Side-chain swaps in an antibody Fv against a glycosyltransferase

Target glycosyltransferase: MAKLGIVLATYNEAGNLPVLVETLEELLASADFRVFVVDDNSPDGTSEVAKGLASRYGNISLITRPGKLGLGSALRDGMSAALADGCAYVLTMDADLSHAPQDVPRLLGL

Starting Fv, with heavy (H:) and light (L:) chains each numbered sequentially: VH: EVQLQQSGAELVRPGALVKLSCKASGFKHTRGQLHWVKQRPEQGLELIGWILPYNDNIIYDPKFQDKASITADTSSNTAYLQLSSLTSEDTAVYYCARPNLLMTLYWGQGTTLTVSS VL: DIKMTQSPSSMSASLGESVTITCKASRDITNFLSWYQQKPWKSPKTLIYYTSYLADGVPSRFSGSGSGQDYSLTISSLESDDTATYYCLQELRDPYTFGSGTKLELK

Predicted complex (target, then binder):
Amino acid sequence: MAKLGIVLATYNEAGNLPVLVETLEELLASADFRVFVVDDNSPDGTSEVAKGLASRYGNISLITRPGKLGLGSALRDGMSAALADGCAYVLTMDADLSHAPQDVPRLLGL
Amino acid sequence: EVQLQQSGAELVRPGALVKLSCKASGFKHTRGQLHWVKQRPEQGLELIGWILPYNDNIIYDPKFQDKASITADTSSNTAYLQLSSLTSEDTAVYYCARPNLLMTLYWGQGTTLTVSS
Amino acid sequence: DIKMTQSPSSMSASLGESVTITCKASRDITNFLSWYQQKPWKSPKTLIYYTSYLADGVPSRFSGSGSGQDYSLTISSLESDDTATYYCLQELRDPYTFGSGTKLELK
């Protein structure tokens, strides 16, 4: 069973992140997956929210960066962490709910 | 359907040790915490701690750290709460609770423990 | 530990009135706050999670609000079935902590 990495690049997403993560945990209940939250030191407490979610679910990793370093570098950091964790597939998503998390099972053939 | 089935009522003497159980069934995944909560008669709810069976992480409220031991058996989907050196202060209903959807906790029916001399 | 100061400890109100129960956290809990209803001899039941979201099957006369350290539960148009003890719970920082409870009695 191939392990999936989901990379979330976040800045000021404290409000959206809990709903997105909870939705992914339900939709991917049968999948072997891990979420990698890459937060650019958000002033709204996004990292604290991500830590709370990581405490609640065993498959969430948080990467906190010192400030906004651009979306591309956030995705590269998250993908590197996913590959180091042994993920066979990596999917990137925005944490602002602009992508439909309900599409993830379909994209994976689930 | 989702259920948390707790073990039956216990009547024990002071100084004894007891092990309570909570069996989960019908949940879609095992990545969530399993909580133990104490409620003394006509008192409020107190978290004892939780276990995350996915990675065996365990957290205790410090006031229970020398009283309680939480374990889980993932093969049977059962969590356990062991209470030691029982006193009358341990007389309570003990609940297990586990997240289902969107941070909503499902609660077991409760196990009444009576510590009587 | 995050301390949850819940008030009032008890209250009486009439059918059809609105009441508000508050919880104040000792630190910012970033909306990781839930509300539970417990009737005598029953397990608690989730009313509201993540500050303001109603759990399935909960009537819309229940509502939650707040941010930072200050949170409230409002019950509008009180019904006799609302006689219960209500608890808040913060779930941001370990160990998670309950408020001390609010006993609501009608009439």

Nothing here is measured in the laboratory; all structures and binding effects are computed predictions.

Round 1. The predicted affinity conferred by H:L101->W trails that of the starting design. The leucine, in CDR-H3, rests against target E26, whereas the tryptophan variant yields no reliable model of the complex. The large ring may be hard to fit against this helix, and leucine stays.

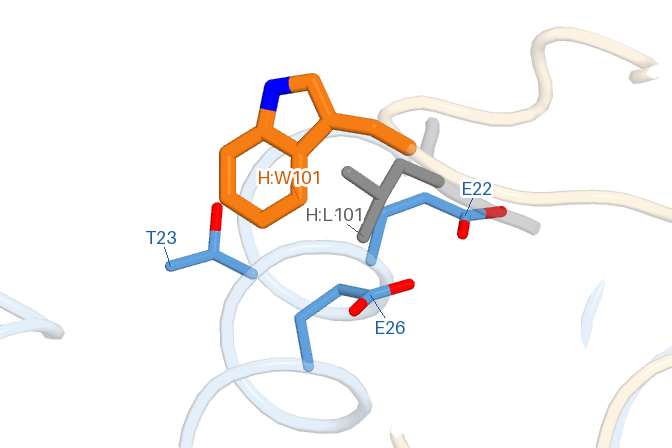
H:L101->W beside target E22, T23 and E26, with the old side chain gray, the new one orange and target residues blue. Only one of the repeated predictions is pictured each time, with dashes for its possible hydrogen bonds; only those that persist from model to model count as bonds in the text.

Round 2. For H:P99->T with L:T30->Y, the computed call is far better. In CDR-L1, threonine reached only target V49, while the broader tyrosine lies across G45, E48 and V49. In CDR-H3, H:T99 grazes target R56 and the H:M103 backbone gains a hydrogen bond to E22, though some CDR-H1 and CDR-H2 contacts go. The tyrosine's wider coverage plausibly helps, but neither swap is tested alone. Both carry forward.

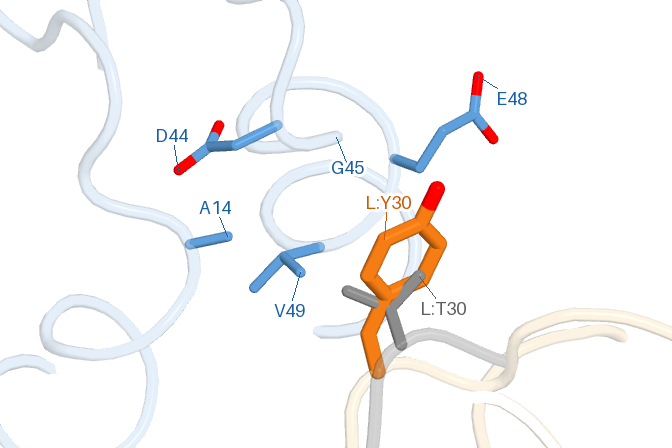
L:T30->Y with target G45, E48 and V49.

Round 3. The expected effect on affinity of H:N55->T, L:Y30->Q and L:Y50->I is strongly detrimental. The best design so far sets L:Y30 against target G45, E48 and V49 and L:Y50 against P18, while H:N55 only brushes G58. The variant cannot be placed with confidence, perhaps because it gives up both aromatic surfaces, and is dropped.

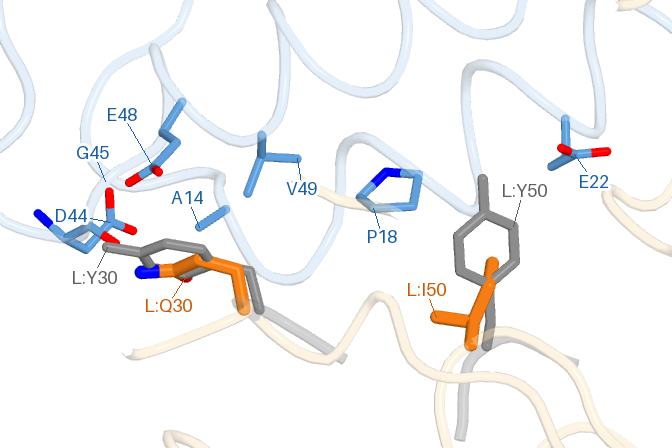
L:Y30->Q and L:Y50->I with target P18, G45, E48 and V49.

Round 4. With L:L92->R, modelled affinity falls below that of the best design so far. This CDR-L3 leucine hardly meets target E48 and G52. Arginine forms a salt bridge with E48, hydrogen-bonds to its backbone and leans on K51, but L:Y30 loses its packing on target V49. The new polar contacts may not repay that loss, so leucine remains.

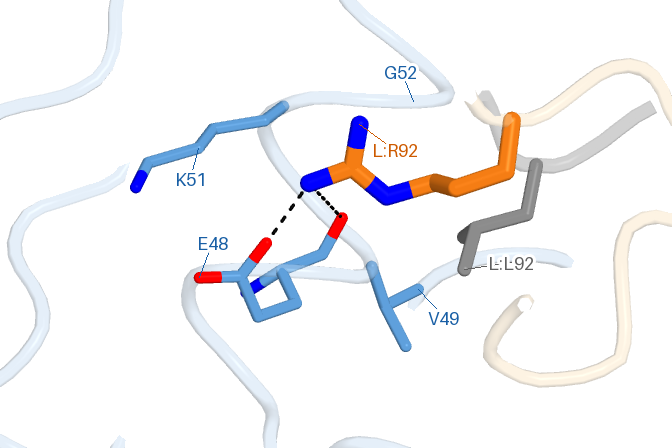
L:L92->R with target E48, V49, K51 and G52.

Round 5. For H:L101->F, L:Y30->T and L:Y50->T, the prediction is far worse. The original side chains cover target E26, the V49 patch and P18, respectively, and no dependable bound arrangement emerges for their replacements. Added bulk in CDR-H3 or the missing tyrosines could be responsible. None of the swaps is kept.

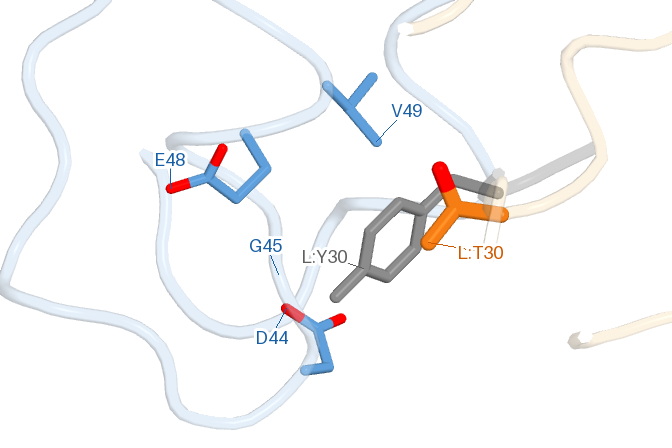
L:Y30->T, laid onto the earlier design's pose, with target D44, G45, E48 and V49.

Round 6. From H:L101->G, no real effect on affinity is expected. Leucine's packing on target E26 gives way to a faint touch on E22, while H:K28 gains a salt bridge with E26. Either these changes offset each other or the leucine side chain adds little. The best design so far stands.

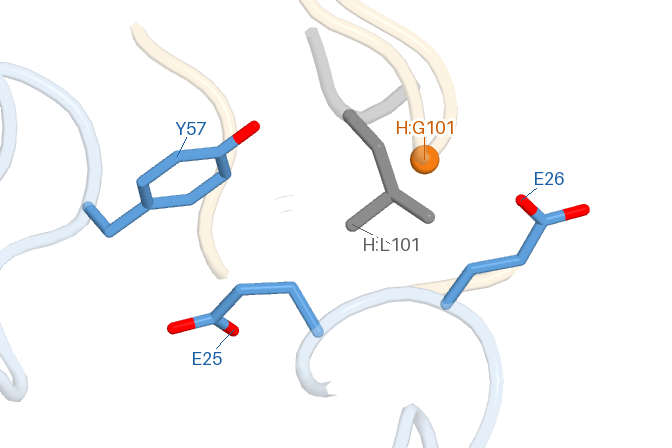
H:L101->G with target E25, E26 and Y57.

Round 7. The computed affinity conferred by H:N55->Y, L:F32->V and L:R93->K trails that of the best design so far. The new CDR-H2 tyrosine settles on target G58, but neighbouring H:Y54 lets go of G58 and N59. Valine loses the hold that L:F32 had on target V49, G52 and L53, and lysine fails to keep the salt bridge from L:R93 to E48. Gains elsewhere apparently do not compensate, and the set is discarded.

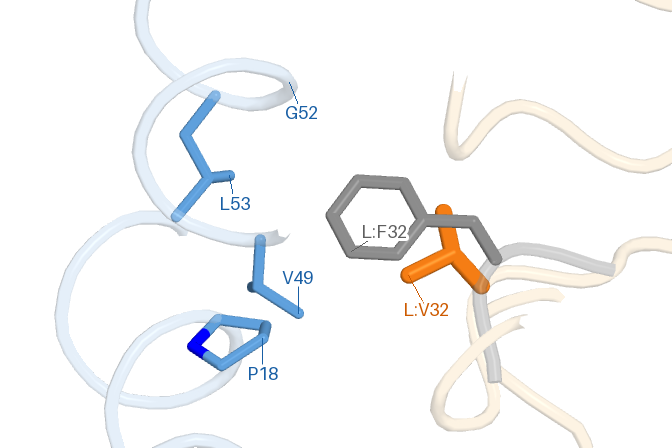
L:F32->V with target P18, V49, G52 and L53.

Round 8. For H:L105->A, L:E91->D and L:R93->N, the modelled call is better. The shorter acid at L:91 keeps the salt bridge with target R56, asparagine gives up the one with E48, and H:105 has no lasting target contact either way. Meanwhile, H:W50 meets target S55, and H:L101 packs against E22 and hydrogen-bonds through its own backbone to R56. Smaller side chains may let the loops settle around R56, though their separate effects are unknown. All three carry forward.

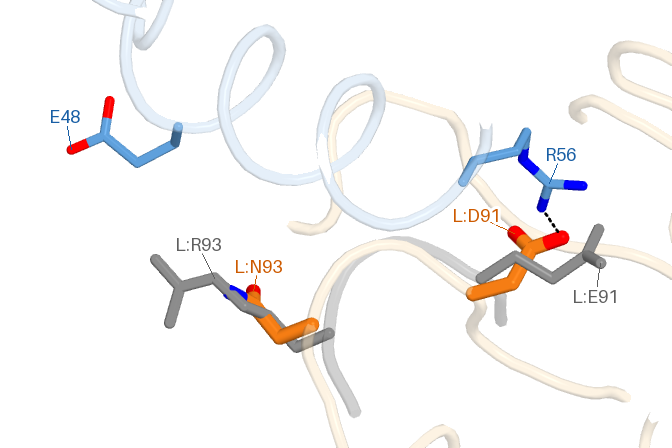
L:R93->N and L:E91->D with target E48 and R56.

Round 9. The predicted effect on affinity of L:F32->V, L:L92->N and L:D94->G is severely detrimental. The swaps remove the ring lying on target P18, V49 and L53, the leucine skimming E48, and the aspartate hydrogen-bonded to S55. No trustworthy complex results, so the damage cannot be apportioned, and the round 8 design stays.

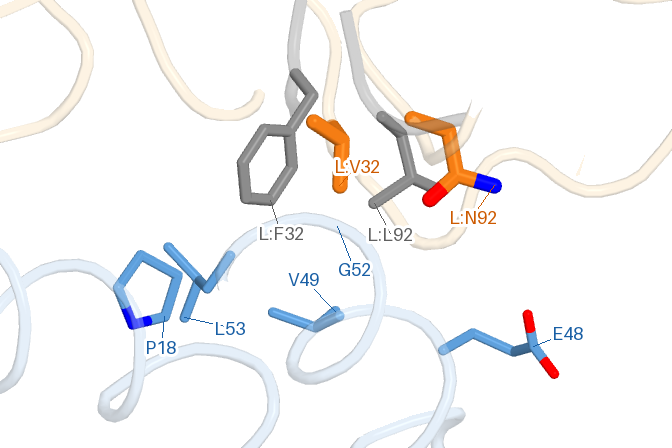
L:F32->V and L:L92->N with target P18, E48, V49, G52 and L53.

Round 10. With L:L92->V, expected affinity lies far below that of the best design so far. Both side chains only graze the target near E48 and G52, so local contacts explain little. However, the H:L101 backbone loses its hydrogen bond to target R56, which suggests an indirect shift in how the loops sit. Leucine is retained.

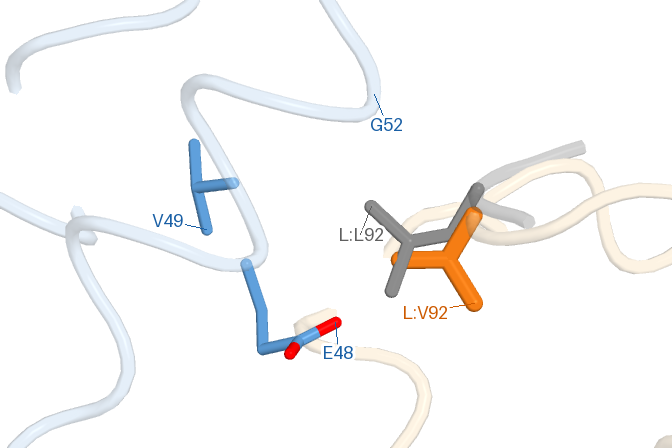
L:L92->V with target E48, V49 and G52.

Round 11. For L:F32->Y with L:Y50->V, the computed verdict is far worse. L:Y32 hydrogen-bonds to the backbone of target V49 but loses phenylalanine's packing on P18 and L53, and the CDR-L2 valine scarcely reaches P18. Hydrogen bonds from H:L101 to target R56 and from L:D94 to S55 also disappear. Uncovering the nonpolar patch probably contributes, and neither swap is adopted.

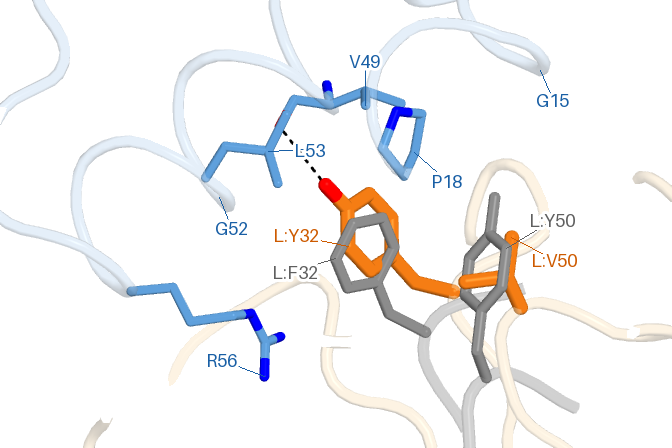
L:F32->Y and L:Y50->V with target P18, V49, L53 and R56.

Round 12. The modelled effect on affinity of L:L92->H is strongly detrimental. Histidine engages target E48 more closely than leucine does, hydrogen-bonding to its side chain and backbone. Yet L:Y30 comes off target V49, H:W50 comes off S55, and H:L101 loses its bond to R56. As with arginine, gripping E48 from here seems to disturb more valuable contacts, so the swap is dropped.

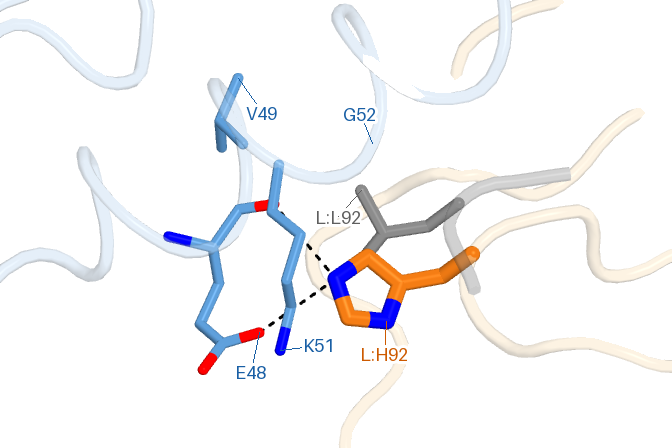
L:L92->H with target E48, V49, K51 and G52.

Round 13. The predicted affinity conferred by H:H29->Y and L:F32->Y trails that of the best design so far by a wide margin. In CDR-H1, tyrosine trades histidine's contact with target A29 for packing on E25 and Y57 and a hydrogen bond to E25. L:Y32 again bonds to the target's V49 backbone and leaves P18, while heavy-chain packing on E22, S55 and R56 is lost. L:Y32 is a suspect, but is not tested alone. Both swaps are set aside.

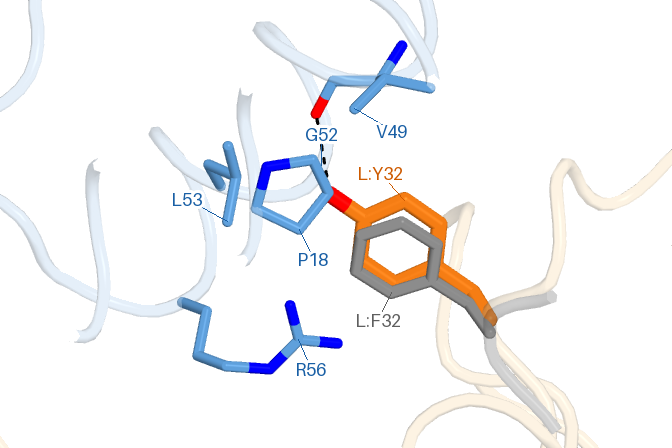
L:F32->Y with target P18, V49, G52, L53 and R56.

Round 14. For H:M103->E, the prediction is far worse. This CDR-H3 methionine lightly touches target R56, whereas glutamate puts a negative charge near E22 and E26. Repulsion probably displaces the loop, since H:L101 loses its bond to target R56 and H:L102 leaves P18. Methionine stays.

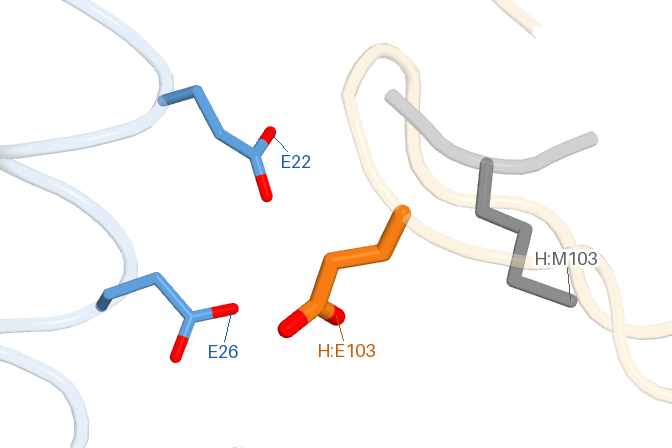
H:M103->E with target E22 and E26.

Round 15. The expected effect on affinity of L:Y53->R is beneficial. The CDR-L2 tyrosine only skims target V19, while the long, positive arginine forms a salt bridge with E22. The L:D91 backbone also gains a hydrogen bond to target R56. Complementing the acidic helix from a little-used position likely explains the gain, and the swap carries forward.

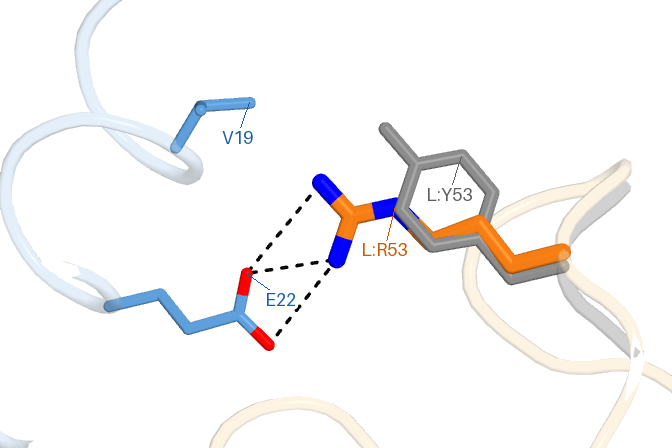
L:Y53->R with target V19 and E22.

Round 16. With L:Y96->A, computed affinity falls far short of that of the best design so far. The CDR-L3 tyrosine merely brushes target S55, and alanine makes no stable contact. The losses spread further, as H:W50 leaves target S55 and H:L101 loses both its E25 packing and its R56 bond. The ring may brace the neighbouring heavy-chain loops, and it is kept.

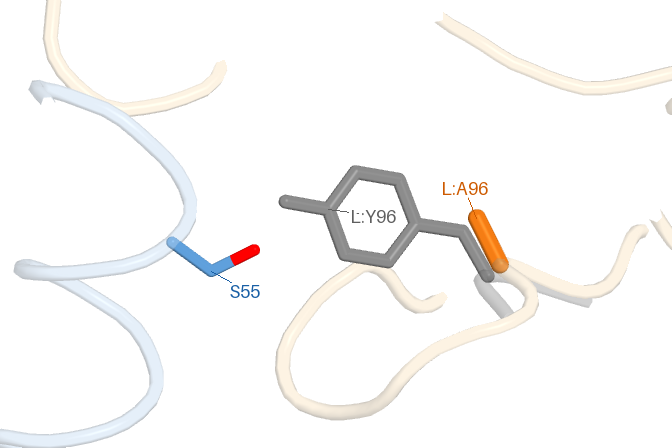
L:Y96->A with target S55.

Round 17. For H:L101->G, now made in the round 15 design, the predicted call is essentially no difference. Glycine gives up leucine's packing on target E22, E25 and E26 but preserves the backbone hydrogen bond to R56. The main chain therefore seems to matter more here than the side chain. Leucine remains in place.

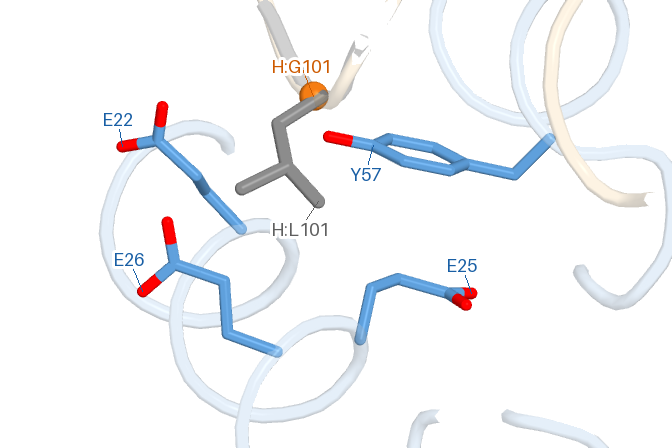
H:L101->G with target E22, E25, E26 and Y57.

The best design overall is that of round 15, which combines H:P99->T, H:L105->A, L:T30->Y, L:Y53->R, L:E91->D and L:R93->N. Its interface is modelled with confidence, and it is predicted to bind far better than the start.

Final design: VH: EVQLQQSGAELVRPGALVKLSCKASGFKHTRGQLHWVKQRPEQGLELIGWILPYNDNIIYDPKFQDKASITADTSSNTAYLQLSSLTSEDTAVYYCARTNLLMTAYWGQGTTLTVSS VL: DIKMTQSPSSMSASLGESVTITCKASRDIYNFLSWYQQKPWKSPKTLIYYTSRLADGVPSRFSGSGSGQDYSLTISSLESDDTATYYCLQDLNDPYTFGSGTKLELK

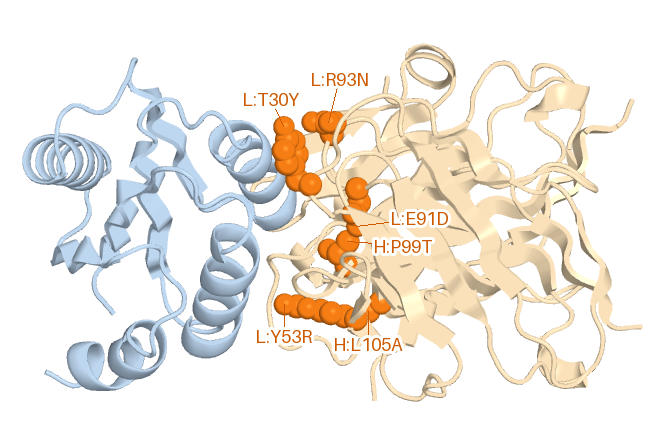
The final complex, with the target pale blue, the binder pale orange and side chains that differ from the start as orange spheres.

Against this target, the predictions favor a binder organised around target R56, with an aspartate at L:91 for the salt bridge and backbone hydrogen bonds from H:101, H:102 and L:91. They favor aromatic rings on the nearby helix surfaces: L:Y30 on target G45, E48 and V49, L:F32 on P18, V49 and L53, and L:Y50 on P18. The acidic helix suits positive partners, with L:R53 facing target E22 and H:R31 facing E25. H:Q33, H:W50 and L:D94 hold target S55, although, like H:R31, they are not tested individually.

The predictions also favor keeping leucine at L:92 and tyrosine at L:96, despite their slight contact with the target. H:101 accepts leucine or glycine but fares worse with tryptophan. Avoid a negative charge at H:103, combinations that strip the light chain's rings at L:30, L:32 or L:50 or add a hydroxyl to L:F32, and new polar contacts to target E48 that cost existing packing or the hydrogen bond from H:101 to target R56.